Interviewer: What surface does the binder cover? The target is a response regulator receiver domain-containing protein from Deinococcus, and its partner is a 71-residue minibinder.

The target sequence is: MTLDPREFPRHILLVEDNDDDVMLAQRALAERGATQVTAVTRAAQALDYLYRRGEYADRAEDDPALVVLDLSLPDGSGLDVLRQLQNDPRMRHIPVVVLTVSEKDADRSESYAAGASVFLQKPVQYQDFVATMRAIGRFWRDLQFGEEEGS

The starting binder is: MLDEQFKFFIILRKAIKGGKSAEEVKEYIQEVMPEHLKVIKNPEDREEFIEHAEFRAKALIKKIEKREKKQ

Co-folded model of the target and the binder:
Amino acid sequence: MTLDPREFPRHILLVEDNDDDVMLAQRALAERGATQVTAVTRAAQALDYLYRRGEYADRAEDDPALVVLDLSLPDGSGLDVLRQLQNDPRMRHIPVVVLTVSEKDADRSESYAAGASVFLQKPVQYQDFVATMRAIGRFWRDLQFGEEEGS
Amino acid sequence: MLDEQFKFFIILRKAIKGGKSAEEVKEYIQEVMPEHLKVIKNPEDREEFIEHAEFRAKALIKKIEKREKKQ
Repeated sequence: MTLDPREFPRHILLVEDNDDDVMLAQRALAERGATQVTAVTRAAQALDYLYRRGEYADRAEDDPALVVLDLSLPDGSGLDVLRQLQNDPRMRHIPVVVLTVSEKDADRSESYAAGASVFLQKPVQYQDFVATMRAIGRFWRDLQFGEEEGS
Repeated sequence: MLDEQFKFFIILRKAIKGGKSAEEVKEYIQEVMPEHLKVIKNPEDREEFIEHAEFRAKALIKKIEKREKKQ
């Protein structure tokens, strides 16, 4: 049976408004077995998805295993999304990887203060972007299969 | 370097799930940090890893302390 939840793990929510980056990320993540990558382009959509509101009110899937979040979104800052998730006991278990073009030191420090798992600046070069997404895919797999309790 | 940052996060998440206090998390970080640093050969990458780890650890410890206060 191929319906083992660990073979179809909780999906990745990708919050990114650049269509080329979305397509490239989905491809690279699929190489690591993350075949369910849901992409939204707006901060409001990300919140609606995670909280099952609006067009996502009837979403049946479990919460994402991981959110990959751009801070620069058309309708506001992804940092506000991160803060809301991490201040909510129901949501703060979901790791958030920030992946953004921002070069501002303040965005890095504020992202970690808000609870980001890792802050990543988007690489300029295509091959480095793919390598970054592959590393995120390995992290996603470790969250699903490699996580162990310490003694 | 990216893999080490992700591994560090997984270790911290495990400590939270295990119910460690803020002090226990601080001690745990000191115990595990050298193993991550050994893998990172480039000095600039090592410094970047330390900076990121410190930001993440501080934020986590603050959240644990807030939780302990609210009980």

Designer: It covers a largely hydrophobic face of helices and strands, with charged residues around it. The binder's first helix lies over the target's Val118, Ala135 and Phe139, and its third helix runs along the target's Arg108, Tyr112 and Ala113. All the structures and binding outcomes here are computed predictions, not laboratory measurements.

Interviewer: Take Phe55→Leu, in the binder's third helix, where the ring rests against the target's Ser109 and Tyr112. In the model, does it tighten or loosen the complex?

Designer: It tightens the modelled complex greatly, and this becomes the working design. Leucine keeps both contacts and adds the target's Arg108. A smaller, nonplanar side chain probably fits this helical surface better than the ring.

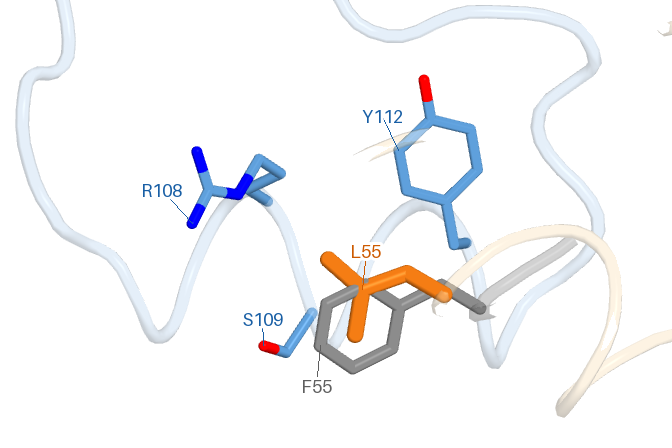
Phe55→Leu beside the target's Arg108, Ser109 and Tyr112, with the old side chain gray, the new one orange and target residues blue. In every panel, a dashed line is a polar contact in that particular model; only those that persist from model to model count as bonds in the text.

Interviewer: A turn along, the binder's Ala59 touches the target's Ala113. Assume Ala59→Lys is introduced. Is binding predicted to drop?

Designer: Yes, it's predicted to drop sharply, so alanine stays. Lysine contacts the target's Ala113 and Gly115 and hydrogen-bonds to the Ala113 backbone, but the binder's Arg13 loses its hydrogen bond to the backbone of target His93. A long side chain in such close quarters may shift the whole binder.

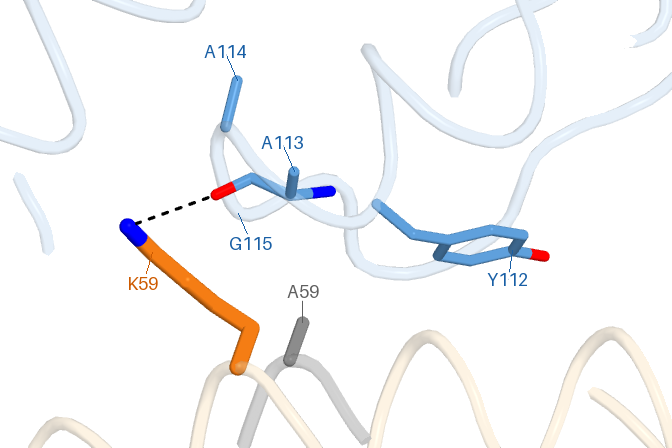
Ala59→Lys with the target's Tyr112, Ala113, Ala114 and Gly115.

Interviewer: The binder's Glu51, on the same helix, forms a salt bridge with the target's Arg108. Is Glu51→Asp likely to harm binding?

Designer: No, it's predicted to be neutral, and the working design keeps glutamate. The shorter aspartate makes no lasting target contact, while the binder's Arg56 picks up the target's Ser117. The bridge seems to contribute little.

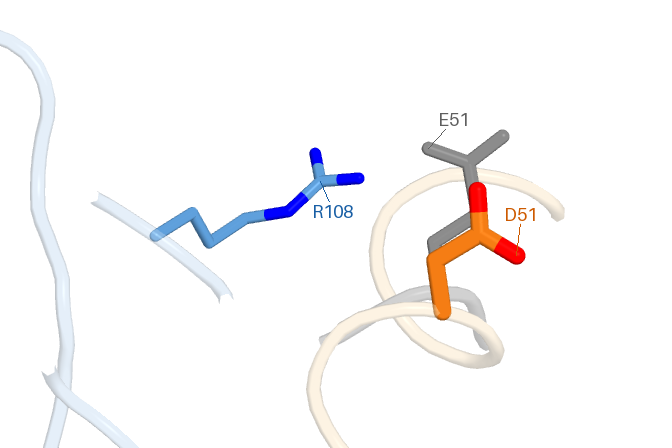
Glu51→Asp with the target's Arg108.

Interviewer: In the first helix, the binder's Phe6 sits among the target's Val97, Val118, Ala135, Ile136 and Phe139. Does Phe6→Leu tighten or loosen the computed complex?

Designer: It loosens the computed complex greatly, so phenylalanine stays. Leucine loses the target's Val97 and Ile136, although the binder's Leu2 gains the target's Leu120. The pocket apparently needs the ring's reach as well as its hydrophobicity.

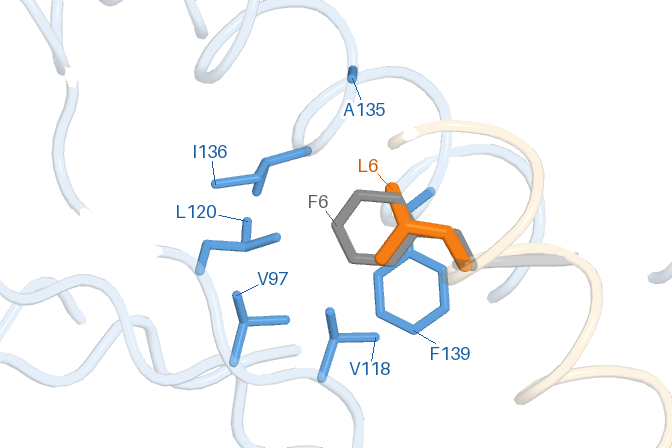
Phe6→Leu among the target's Val97, Val118, Leu120, Ala135, Ile136 and Phe139.

Interviewer: The binder's Phe9, a turn away, lies against the target's Pro95, Ser117 and Phe139. With Phe9→Ala, is binding predicted to drop?

Designer: No, it's predicted to rise, and the edit joins the working design. Alanine gives up Pro95 but keeps the others. The binder's Phe6, Ile10 and Arg13 settle against the target's Leu120, Leu143 and Pro95 respectively, while binder Gln5 leaves target Val118. Removing the ring may let the helix seat better.

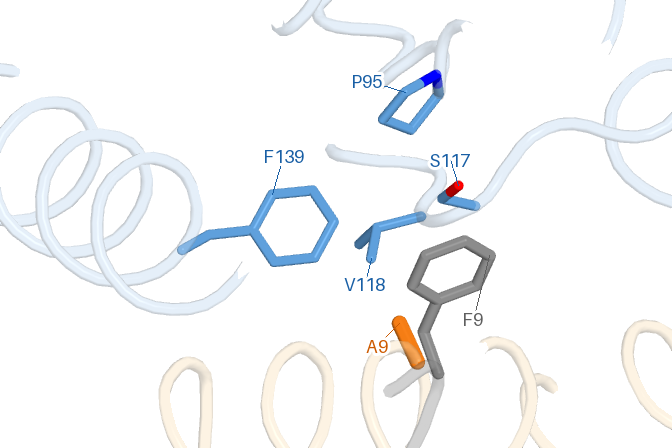
Phe9→Ala with the target's Pro95, Ser117, Val118 and Phe139.

Interviewer: The binder's Phe6 now touches the target's Leu120 along with the rest of its pocket. Is Phe6→Leu likely to be harmful in this setting?

Designer: Yes, it's predicted to be harmful, and it isn't kept. Leucine holds the target's Val118, Ala135 and Phe139 but misses Val97, Leu120 and Ile136. With or without the neighboring ring, it seems to underfill the pocket.

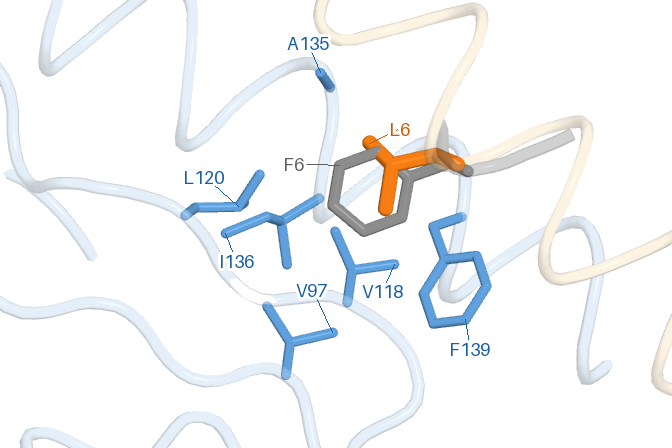
Phe6→Leu with the target's Val97, Val118, Leu120, Ala135, Ile136 and Phe139.

Interviewer: Consider Ala59→Ile, where the binder's methyl group meets the target's Ala113. Does the modelled complex tighten or loosen?

Designer: It loosens in the model, so alanine remains. Isoleucine touches the target's Tyr112 as well as Ala113, yet the design ranks lower. Since both a charged and a hydrophobic replacement do worse here, size is the likely problem.

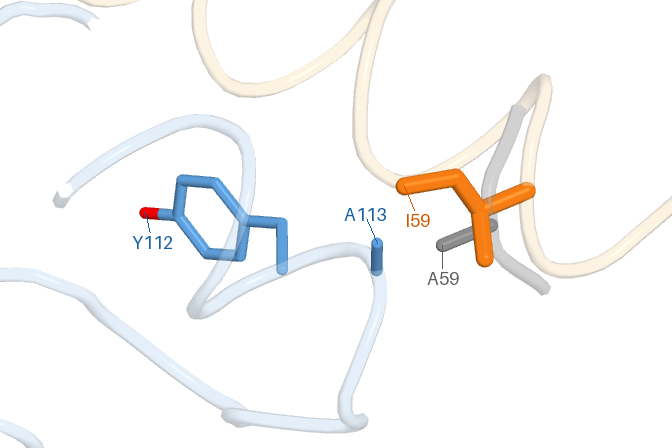
Ala59→Ile beside the target's Tyr112 and Ala113.

Interviewer: The binder's His52, in the third helix, nestles against the target's Arg108, Tyr112 and Phe119, hydrogen-bonding to the tyrosine. Assuming His52→Leu, is binding predicted to drop?

Designer: Yes, it's predicted to drop, and histidine stays. Leucine keeps only Arg108, which the binder's Leu55 stops touching. A hydrogen bond from binder Lys63 to the backbone of target Ala114 doesn't make up the difference. Histidine probably suits this spot by combining a flat ring with polar nitrogens.

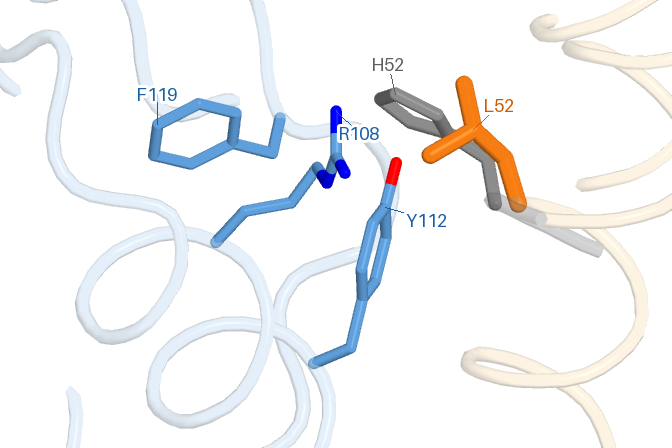
His52→Leu with the target's Arg108, Tyr112 and Phe119.

Interviewer: Near the start of the first helix, the binder's Leu2 leans on the target's Thr132 and Ala135. Is Leu2→Gln likely to hurt binding?

Designer: No, the prediction is neutral, and leucine is retained. Glutamine trades the target's Ala135 for Leu120 and hydrogen-bonds to Thr132, while binder Gln5 regains target Val118. These gains may offset the loss of hydrophobic surface.

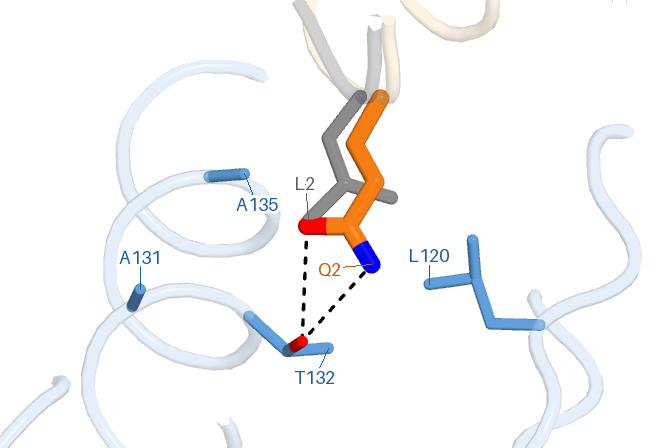
Leu2→Gln near the target's Leu120, Ala131, Thr132 and Ala135.

Interviewer: At that helix's other end, the binder's Lys17 forms a salt bridge with the target's Glu147. Does Lys17→Arg tighten or loosen the modelled complex?

Designer: Neither; the modelled complex holds about as well, so lysine stays. Arginine keeps the charge but finds no stable partner. Ion pairs with a loop often add little because water competes for them, which may apply here.

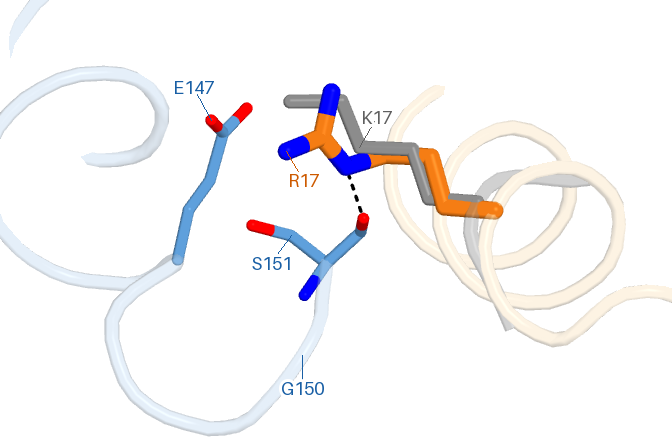
Lys17→Arg with the target's Glu147, Gly150 and Ser151.

Interviewer: In the working design, the third helix's Arg56 lies against the target's Tyr112 and hydrogen-bonds to it and to the backbone of target Ser117. Assume Arg56→Ala. Is binding predicted to fall?

Designer: No, it's predicted to rise, and the edit is carried forward. Alanine loses those hydrogen bonds but still touches Tyr112, and the binder's His52 gains a hydrogen bond to the backbone of target Phe119. Shedding a long, flexible side chain may let the histidine sit better against that strand.

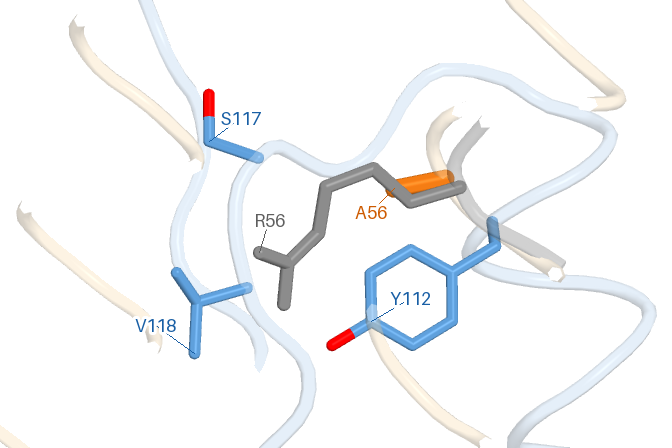
Arg56→Ala beside the target's Tyr112, Ser117 and Val118.

Interviewer: Lys17→Ile puts a hydrophobic side chain where the binder's lysine pairs with the target's Glu147. Is that likely to be harmful?

Designer: No, it's expected to be neutral, and the working design is unchanged. Isoleucine has no persistent target contact, and binder His52 loses its bond to the backbone of target Phe119. The salt bridge again looks dispensable, and that backbone bond may not be decisive alone.

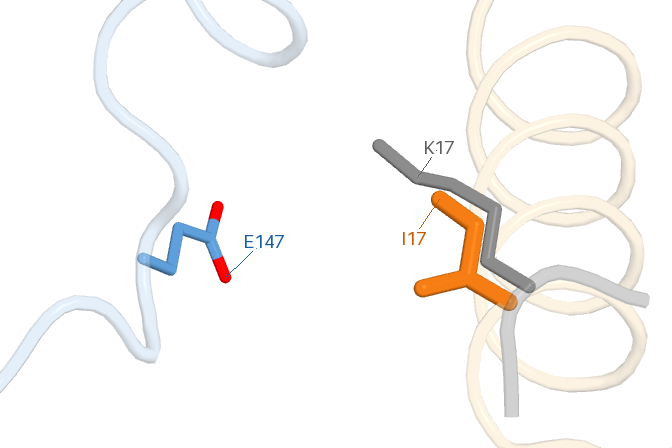
Lys17→Ile with the target's Glu147.

Interviewer: The binder's Glu44, early in the third helix, makes no regular contact with the target. Does Glu44→Arg tighten or loosen the computed complex?

Designer: Neither; computed binding is about the same, and the edit isn't adopted. Arginine doesn't engage the target either, so the reversed charge is probably too distant to matter.

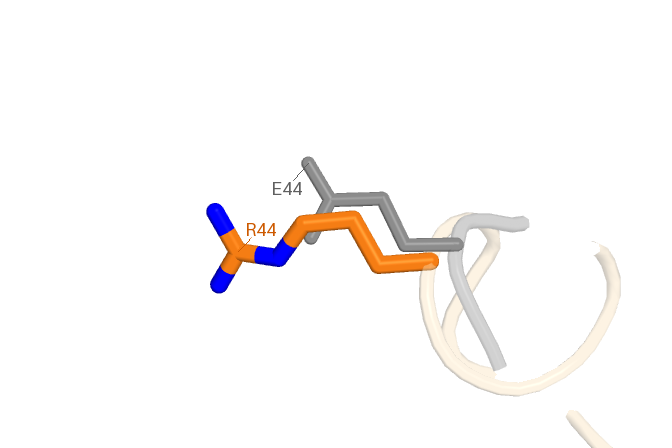
Glu44→Arg, with no target residue near enough to draw.

Interviewer: The binder's Leu55 rests on the target's Arg108, Ser109 and Tyr112. Suppose Leu55→Ile is introduced. Is binding predicted to drop?

Designer: Yes, it's predicted to drop, so leucine stays. Isoleucine loses Ser109, and binder Ala9 loses target Phe139, though binder Ala59 gains target Tyr112. The isomers are the same size, which points to shape: leucine seems to fit better than either a ring or a branch next to the backbone.

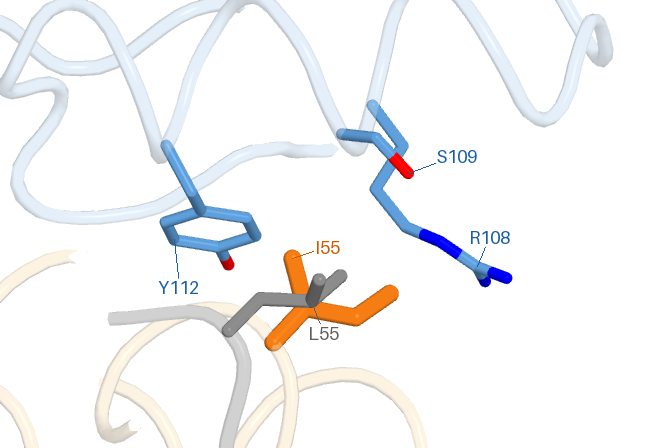
Leu55→Ile with the target's Arg108, Ser109 and Tyr112.

Interviewer: Farther along the third helix, the binder's Lys63 now only grazes the target's Gln86. Is Lys63→Arg likely to harm binding?

Designer: No, it's predicted to make little difference, and lysine remains. Arginine hydrogen-bonds to Gln86 but also brings its positive charge near the target's Arg92. The attraction and repulsion may cancel.

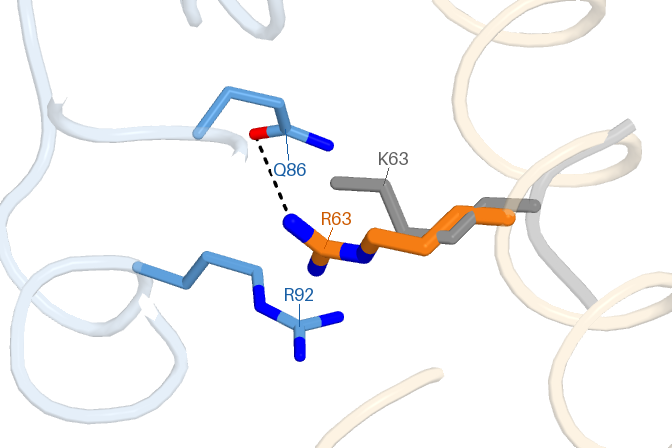
Lys63→Arg near the target's Gln86 and Arg92.

Interviewer: The binder's Lys14, in the first helix, just brushes the target's Glu147. In the model, does Lys14→Arg tighten or loosen the complex?

Designer: Neither; the modelled design ranks about level, so lysine is kept. Arginine skims the target's Gly146 instead, and binder His52 loses its bond to the backbone of target Phe119. This position seems too peripheral to contribute much.

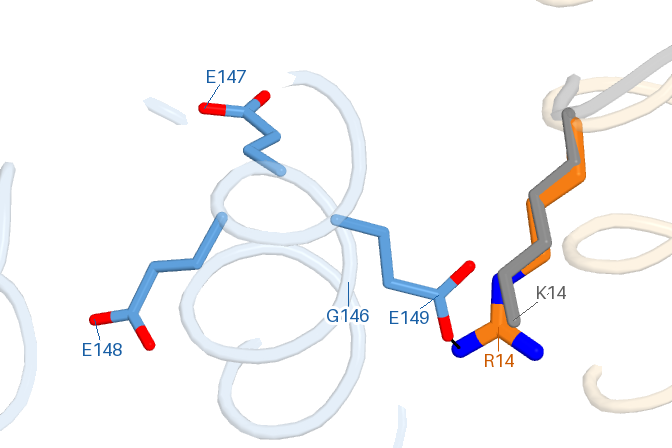
Lys14→Arg with the target's Gly146, Glu147, Glu148 and Glu149.

Interviewer: The binder's Glu51 still pairs with the target's Arg108. Assume Glu51→Asp, now with Ala9 and Ala56 in the binder. Is binding predicted to drop?

Designer: No, it's predicted to stay about level, and glutamate remains. Aspartate again loses the bridge without finding another partner, which supports the idea that this pairing matters little.

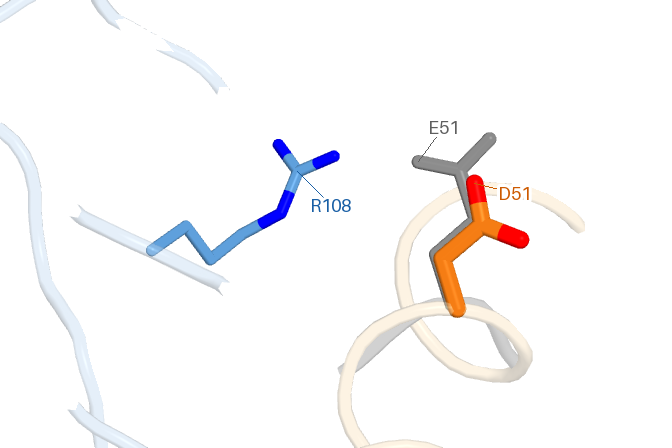
Glu51→Asp shown with the target's Arg108.

Interviewer: Which design comes out best overall?

Designer: The one carrying Phe55→Leu, Phe9→Ala and Arg56→Ala. It is predicted to bind far better than the starting design, and its interface is modelled with confidence.

Its sequence is: MLDEQFKFAIILRKAIKGGKSAEEVKEYIQEVMPEHLKVIKNPEDREEFIEHAELAAKALIKKIEKREKKQ

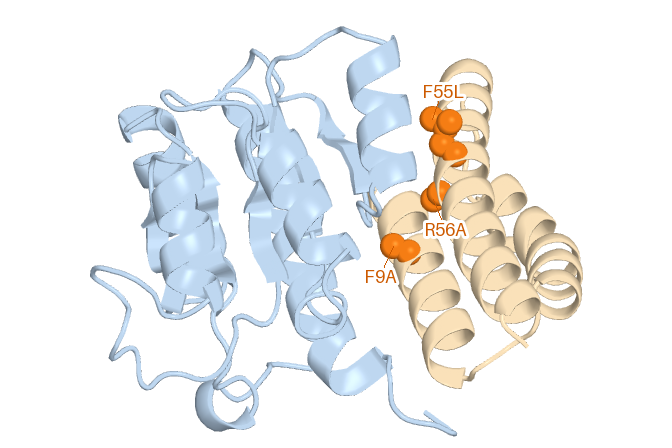
The whole final complex, with the target pale blue, the binder pale orange and the side chains that differ from the start as orange spheres.

Interviewer: So what does this target want from a binder?

Designer: The predictions favor two helices with a few well-fitted side chains carrying the interface. At binder position 6, they favor phenylalanine, reaching the target's Val97 and Ile136 in the hydrophobic pocket. At 52 they favor histidine, which can both lie against and hydrogen-bond to the target's Tyr112 and Phe119. At 55 they favor leucine, spanning the target's Arg108, Ser109 and Tyr112. Around these, at binder positions 9, 56 and 59, they favor alanine, probably because it lets the helices settle.

They count against leucine at binder positions 6 and 52, phenylalanine or isoleucine at 55, and bulk at 59, even when it adds contacts. The salt bridges from binder positions 17 and 51 can be lost at little predicted cost, and the edits at 2, 14, 44 and 63 change little. On this surface, the predictions favor close fit at the center over adjusting charges at the rim.